# Nanobody variants against a ParB-like nuclease domain-containing protein

Target sequence: MVSKGSDVTPEIIQKALQGDLAISGQNFVSLSAIQRYVDRLLKGDVAPPIKMVGNVIVDGNHRYIAAKILGRSPEVAPGTLSPSKAGQTKSVSDVKIDLVDWGNR

Starting nanobody (both chains numbered sequentially): QVQLQESGGGLVQPGGSLRLSCAASGFTDDNPSLNWVRQAPGEGREWVSSILVRYGSTYYADSVKGRFTIARDNVKNTLYLLMDSLKSDDTAVYYCARIEPYSTVRNSGGVSWGQGTQVTVSS

Co-folded model of the target and the binder:
């Protein structure tokens, strides 16, 4: 679907995440960070495991999205949630896409 | 084997309330998430709400936050969705879903689904 050197777009992200059941604790993700992870995966790099509790992504939202764009399953390790964390979660398909470069978050 | 059965759907007027139930049998693990997911006619599936069994943490889609409440009866192993202030946009088939830990894809491997219950909000 996405080939090496191709631009990741918000439309590609939205299509890849349609109906996705994962939950993000972030309101925003960085387009440029997702692009960098897609490029690394296409070069054959092995991404560090994301961390999840149930269907909640605790760490690795950009890596999760990059893998989904490529039709792949990301590596997953168990994470930990704070018991007091509530209210700022949404389906990963509803997370807003920030065009500002966040670096490697 | 996990089996999930939804009930409690029906026809209701806008502003009305419903309580959906999901009877679960065959639970053998202690760390799944239990979920409500809905699908309107001609649309893709939309995640509605989750509860993490181990933590008791609850999560809601923005479209239902403040109107819907997910709850679990630990004794009966029954999942509920209490729906208040219903709108026509809430019309859908509502599915109960169990997602195993480490499930990484949206509808693969670690997801068990119920049969669904119809909710229709119409004046």
């Amino acid at each position: 679907m996405v080939s090496k050197g191709s631009d990741v777009t918000p439309e590609i992200i939205q299509k890849a995440l349609q109906g996705d059941l994962a939950i993000s604790g972030q309101n925003f993700v960085s387009l440029s960070a997702i692009q960098r992870y897609v490029d690394r995966l296409l070069k054959g790099d092995v991404a560090p495991p994301i961390k999840m509790v149930g269907n909640v992504i605790v760490d690795g939202n950009h890596r999760y999205i990059a893998a989904k764009i490529l039709g792949r399953s990301p590596e997953v390790a168990p994470g930990t949630l704070s018991p007091s964390k509530a209210g700022q979660t949404k389906s990963v398909s509803d997370v807003k896409i920030d065009l500002v470069d966040w670096g490697n978050r | 084997q996990v089996q999930l059965q939804e009930s409690g759907g029906g026809l209701v007027q806008p502003g009305g309330s419903l309580r959906l139930s999901c009877a679960a049998s065959g639970f053998t693990d202690d760390n799944p998430s239990l979920n409500w997911v809905r699908q309107a006619p001609g649309e893709g599936r939309e995640w509605v709400s989750s509860i993490l069994v181990r933590y008791g943490s609850t999560y809601y889609a923005d479209s239902v936050k403040g109107r819907f409440t997910i709850a679990r009866d630990n004794v009966k192993n029954t999942l509920y969705l209490l729906m208040d202030s219903l709108k026509s946009d809430d019309t859908a088939v509502y599915y109960c879903a169990r997602i195993e830990p480490y499930s990484t894809v949206r509808n693969s491997g670690g997801v068990s689904w119920g049969q669904g219950t119809q909710v229709t909000v119409s004046s």

Every structure and change in binding described here was predicted by computer, and none was measured.

## 1. Y59G

The binder's Tyr59, in CDR2, rested against target Ile23, Val56 and Thr89. Replacing it with glycine was predicted to be harmful, so the starting design remained the baseline. The variant could not be placed reliably on the target, probably because the ring had covered a largely nonpolar patch.

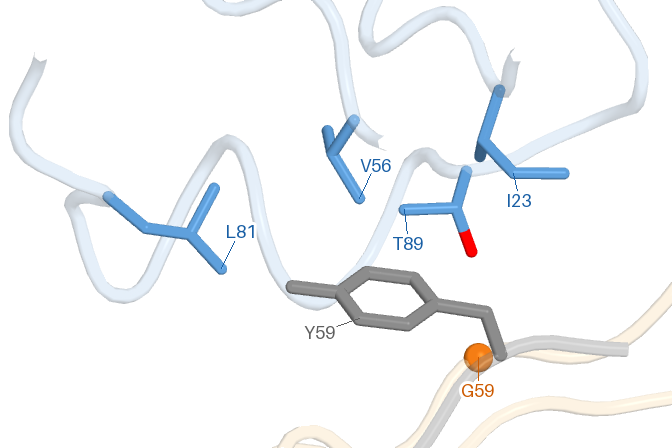
Y59G near target Ile23, Val56, Leu81 and Thr89, with the old side chain gray, the new one orange and target residues blue. These views use one predicted model apiece and draw its polar contacts as dashes; some don't hold up in repeat predictions, and the text doesn't count them.

## 2. Y59W

Tryptophan replaced the same tyrosine over target Ile23, Val56 and Thr89. The calculation disfavored it, and tyrosine stayed. Again no dependable complex emerged, suggesting that the larger double ring did not fit this patch.

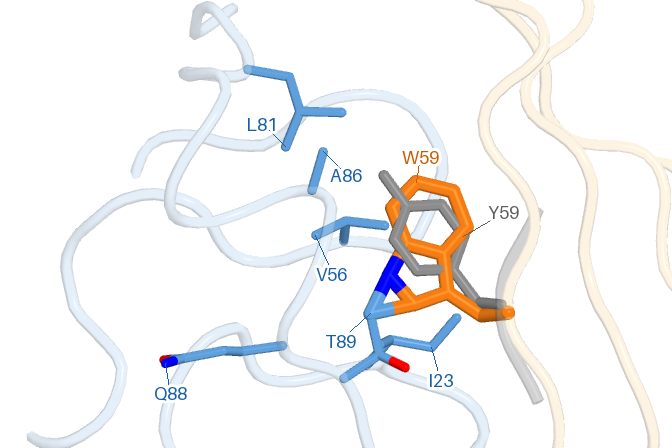
Y59W with target Ile23, Val56, Leu81, Ala86, Gln88 and Thr89.

## 3. Y102G

In CDR3, the binder's Tyr102 lay against target Val76 and Pro78. Glycine was predicted to be helpful and entered the baseline. It only grazed target Met52, Gly54 and Val76, but hydrogen bonds appeared elsewhere: binder Asn31 paired backbones with target Gly54, binder Ser33 reached the backbone of target Asn55, and binder Ser50 also bonded to Asn55. Removing the ring may have let the neighboring loops settle closer.

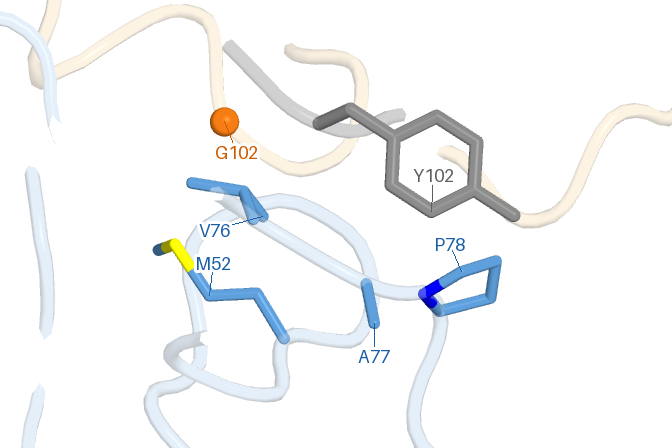
Y102G with target Met52, Val76, Ala77 and Pro78.

## 4. E100D

The binder's Glu100, in CDR3, made only slight contact with target Gly54. The calculation favored the shorter aspartate, which was carried forward. Its own contact stayed marginal, while binder Asn107 gained hydrogen bonds to target Ser73. Binder Trp47, Tyr55 and Pro101 lost interactions with target Lys90, Leu81 and Val53, respectively. These mixed changes offered no clear explanation.

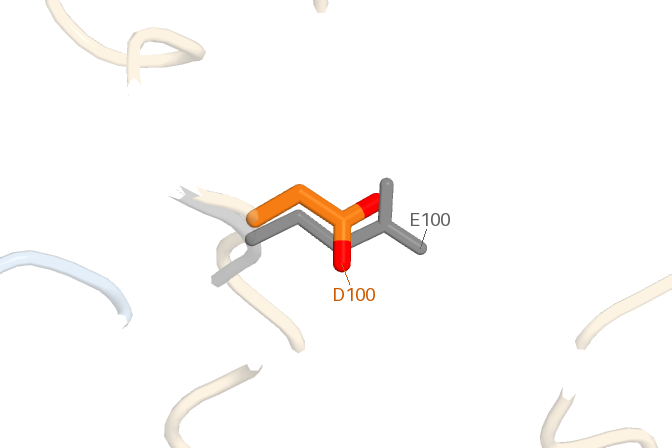
E100D, with no target residue close enough to be drawn.

## 5. G102E

Glutamate replaced the binder's Gly102, which had brushed target Met52, Gly54 and Val76. This was predicted to be harmful, and glycine was retained. The glutamate scarcely reached target Val76. Binder Thr104 traded its contacts with target Leu21, Tyr64 and Lys68 for Met52, while binder Arg45 engaged target Gly19 and Leu21. A side chain here may have shifted CDR3.

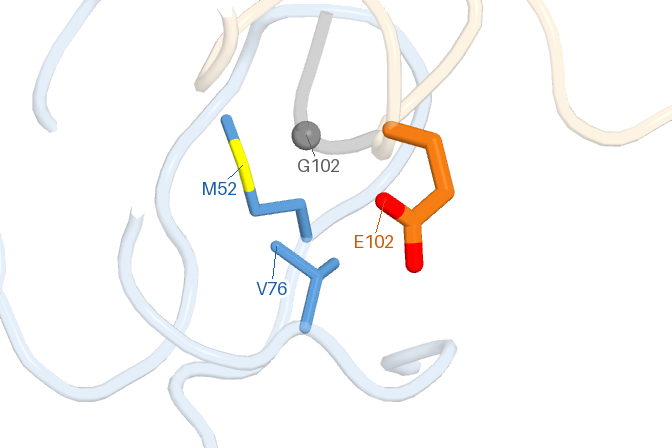
G102E with target Met52 and Val76.

## 6. L52W

Leu52, in the binder's CDR2, sat against target Val53 and Val56. Tryptophan was strongly disfavored by the calculation and was dropped. The binder's position became uncertain; the likeliest reason is that a space suited to leucine could not hold the rigid indole.

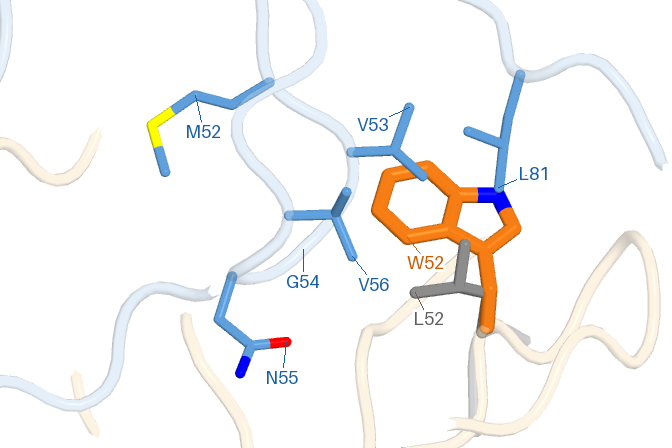
L52W laid onto the earlier design's pose, with target Met52 through Val56 and Leu81.

## 7. N35D

The binder's Asn35, in CDR1, formed a hydrogen bond with target Asn55. Aspartate was predicted to be very harmful, so asparagine stayed. The bond persisted, and binder Asp62 gained a salt bridge to target Lys90, although binder Asn107 lost a bond to target Ser73. These contacts hardly explained so large an effect. Burying a negative charge, on a side chain unable to donate hydrogen bonds, may have been costly.

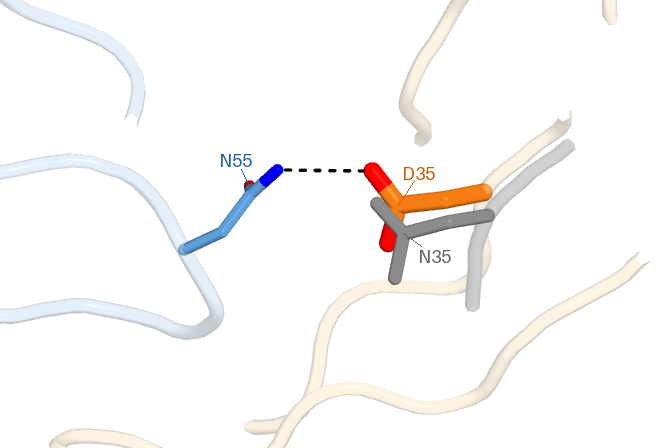
N35D with target Asn55.

## 8. Y59F

Phenylalanine removed the hydroxyl from binder Tyr59, which in this baseline touched target Ile23, Val56, Ala86 and Thr89. The replacement was predicted to be harmless but was not adopted. All these contacts except Ala86 survived. Taken with the glycine and tryptophan variants, this suggested that ring size mattered more than the hydroxyl.

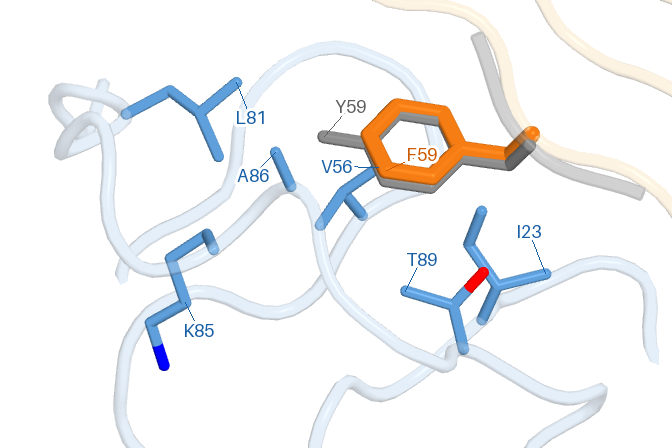
Y59F with target Ile23, Val56, Leu81, Lys85, Ala86 and Thr89.

## 9. S57L

Ser57, in the binder's CDR2, only skimmed target Leu81. Leucine was neither favored nor disfavored by the calculation, leaving the baseline unchanged. It met target Ala86, and binder Tyr55 gained a hydrogen bond to the backbone of target Leu81. The position may have been too peripheral for added packing to count.

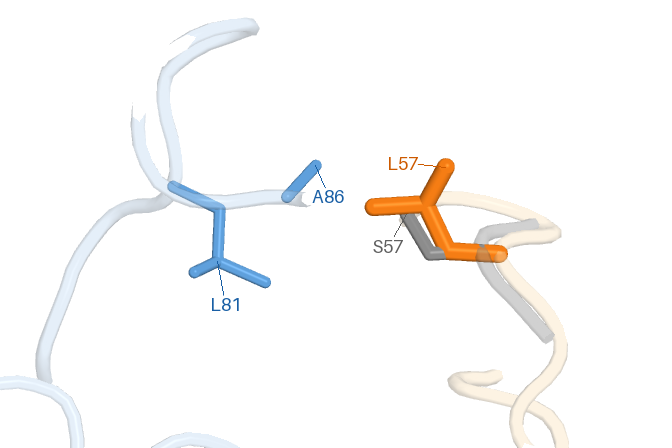
S57L with target Leu81 and Ala86.

## 10. N107S

The binder's Asn107, in CDR3, hydrogen-bonded to target Ser73 and the backbone of target Gly71. Serine was predicted to be harmless, though asparagine was kept. The bonds to Ser73 remained, the one to Gly71 disappeared, and binder Trp47 regained contact with target Lys90. A smaller polar residue apparently sufficed.

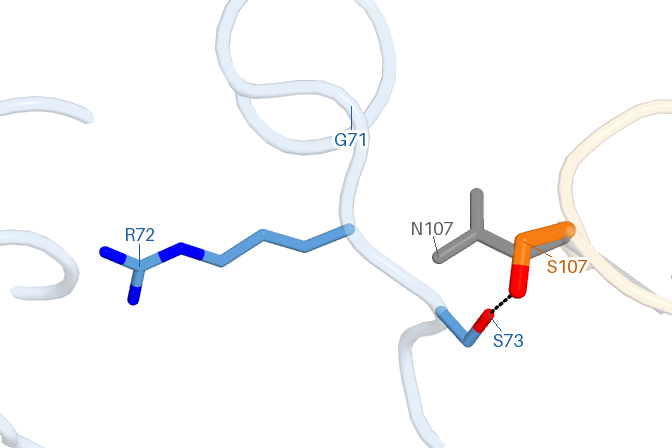
N107S with target Gly71, Arg72 and Ser73.

## 11. T104S

Thr104, in the binder's CDR3, nestled against target Leu21 and Ala22, hydrogen-bonded to target Tyr64, and bonded through its backbone to target Lys68. The calculation disfavored serine, and threonine stayed. Serine held no stable contact, binder Val105 left target Lys68, and binder Asn107 lost its backbone bond to target Ser73. Threonine's methyl group probably both packed and kept the hydroxyl aimed.

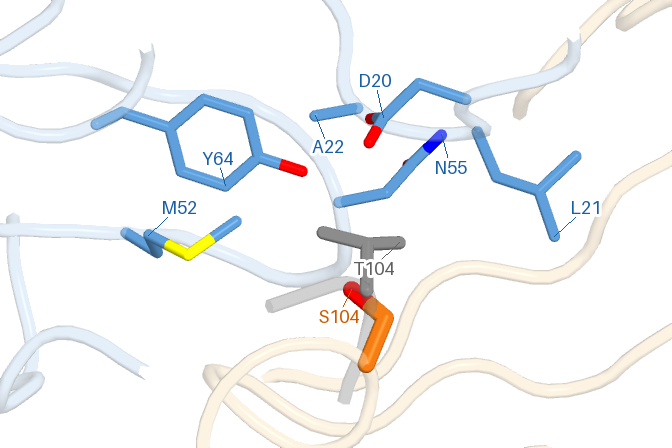
T104S with target Asp20, Leu21, Ala22, Met52, Asn55 and Tyr64.

## 12. S33K

The binder's Ser33, in CDR1, hydrogen-bonded to both the backbone and side chain of target Asn55. Lysine was predicted to be very harmful and was discarded. No trustworthy arrangement was found, plausibly because a long, charged side chain could not fit this compact polar network.

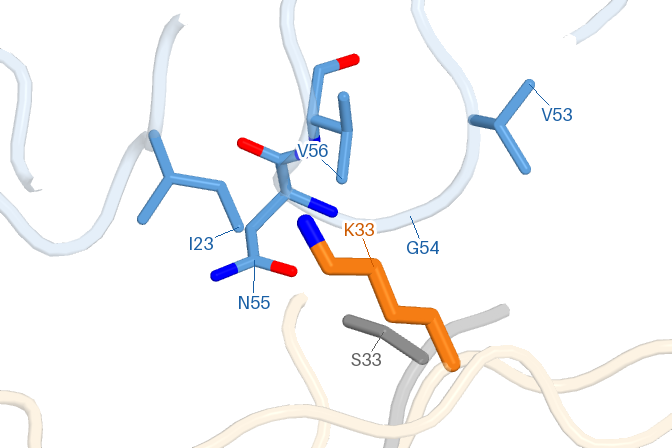
S33K laid onto the earlier design's pose, with target Ile23 and Val53 through Val56.

## 13. P32V

Pro32, also in the binder's CDR1, lightly touched target Gly54. Valine was favored by the calculation and joined the baseline. Its own contact was just as slight, but binder Tyr55 now leaned on target Thr80 and bonded to the backbone of target Leu81. Releasing proline's backbone constraint may have helped indirectly.

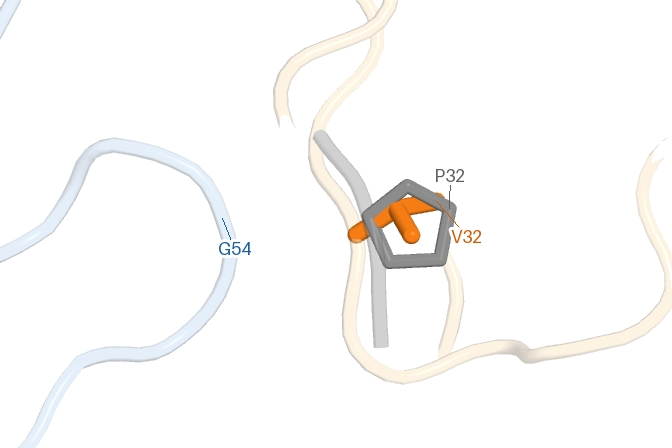
P32V with target Gly54.

## 14. P101Q

The binder's Pro101, in CDR3, lay against target Met52 and Pro78. Glutamine was predicted to be harmful, so proline remained. Both contacts survived, but binder Val105 lost its packing with target Lys68. This proline's rigidity may have held the loop in a useful shape.

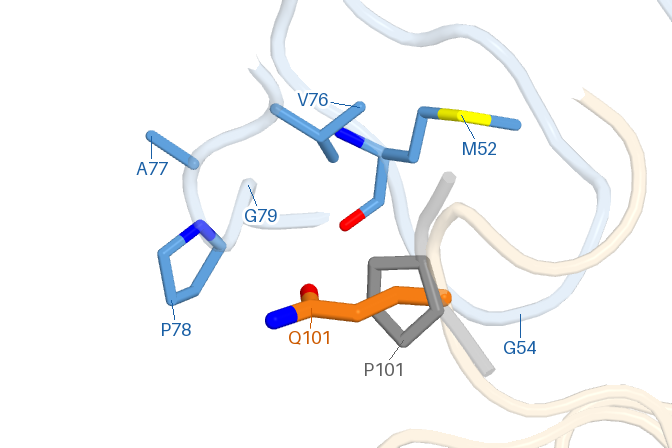
P101Q with target Met52, Gly54 and Val76 through Gly79.

## 15. I99F

Ile99, in the binder's CDR3, touched target Leu21 and Asn55. The calculation disfavored phenylalanine, which was not retained. The ring kept both contacts and added target Met52 and Gly54, so the contacts alone did not explain the result. It may have crowded the hydrogen bonds around target Asn55.

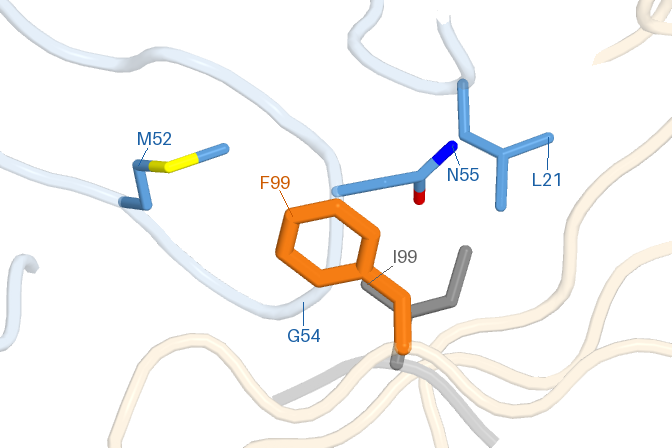
I99F with target Leu21, Met52, Gly54 and Asn55.

## 16. N107D

In this baseline, binder Asn107 hydrogen-bonded to target Ser73. Aspartate was predicted to be harmless, and the baseline stood. Only a glancing contact with Ser73 remained, suggesting that this bond contributed little.

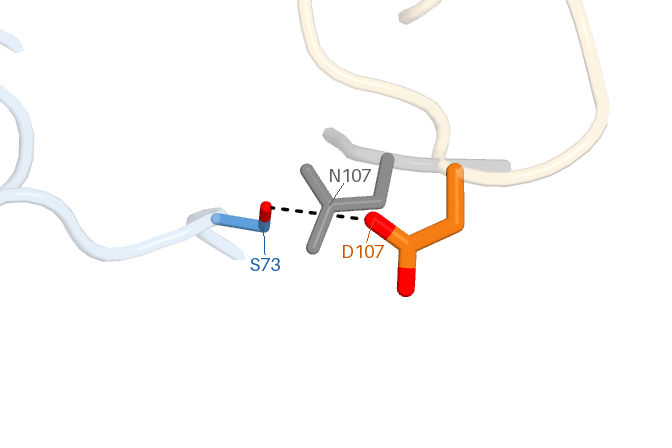
N107D with target Ser73.

## 17. T104V

Valine put a methyl in place of the hydroxyl of binder Thr104, which contacted target Leu21, Ala22, Tyr64 and Lys68. The variant was disfavored by the calculation and set aside. Valine touched target Leu21, Ala22 and Met52 but lost the hydrogen bonds to Tyr64 and Lys68. Among other rearrangements, binder Asn31 lost its backbone bond with target Gly54. Together with the serine variant, this implied that both threonine's hydroxyl and its methyl mattered.

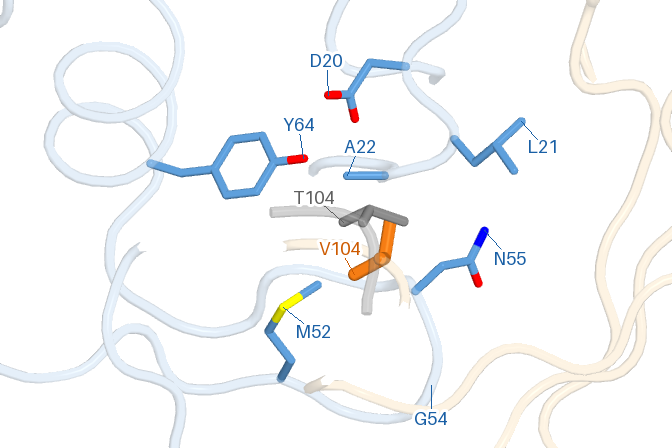
T104V with target Asp20, Leu21, Ala22, Met52, Gly54, Asn55 and Tyr64.

## 18. G102I

Isoleucine replaced binder Gly102, which lay just within reach of target Met52, Gly54 and Val76. It was predicted to be harmful, and glycine stayed. Isoleucine only grazed target Val76. As with glutamate, binder Thr104 lost target Leu21 while binder Arg45 engaged target Gly19 and Leu21. Glycine had outperformed aromatic, acidic and aliphatic residues, pointing to small size or backbone freedom as its advantage.

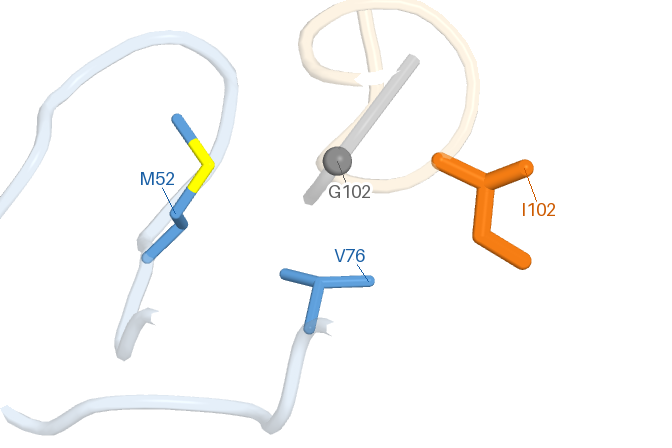
G102I with target Met52 and Val76.

## The best design and what the target wants

The best design carried P32V+E100D+Y102G. The calculation strongly favored it over the start, although its predicted interface was only moderately confident.

Final sequence: QVQLQESGGGLVQPGGSLRLSCAASGFTDDNVSLNWVRQAPGEGREWVSSILVRYGSTYYADSVKGRFTIARDNVKNTLYLLMDSLKSDDTAVYYCARIDPGSTVRNSGGVSWGQGTQVTVSS

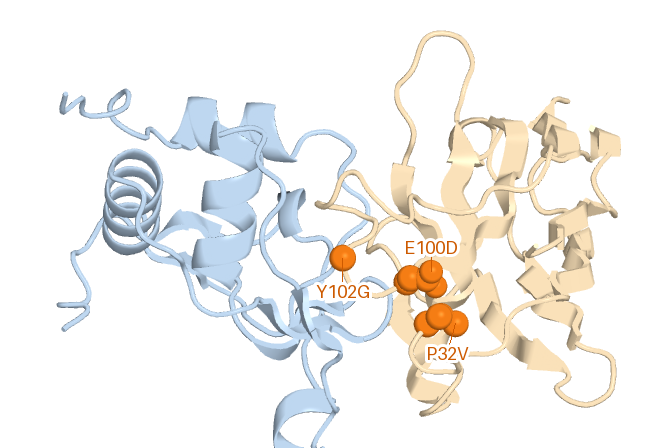
The whole final complex, with the target pale blue, the binder pale orange and side chains that differ from the start as orange spheres.

The predictions favored small, neutral hydrogen-bonding groups around target Asn55, supplied by binder Ser33, Asn35 and Ser50. Around this polar center they favored closely sized packing residues: binder Leu52 against target Val53 and Val56, a single aromatic ring at binder position 59 over target Ile23, Val56 and Thr89, and binder Ile99 against target Leu21. The binder's framework residues Val37, Trp47 and Trp113 also covered target Leu21 or Ile23, but were never varied.

In the binder's CDR3, the predictions preferred proline at 101, glycine at 102 and threonine at 104, where it could both pack and bond to target Tyr64. Binder Val32 and Asp100 seemed to help indirectly, while positions 57 and 107 tolerated the replacements tried. The calculation argued against charge at binder positions 33 and 35, larger rings at 52, 59 and 99, removal of the ring at 59, and a bulky side chain at 102.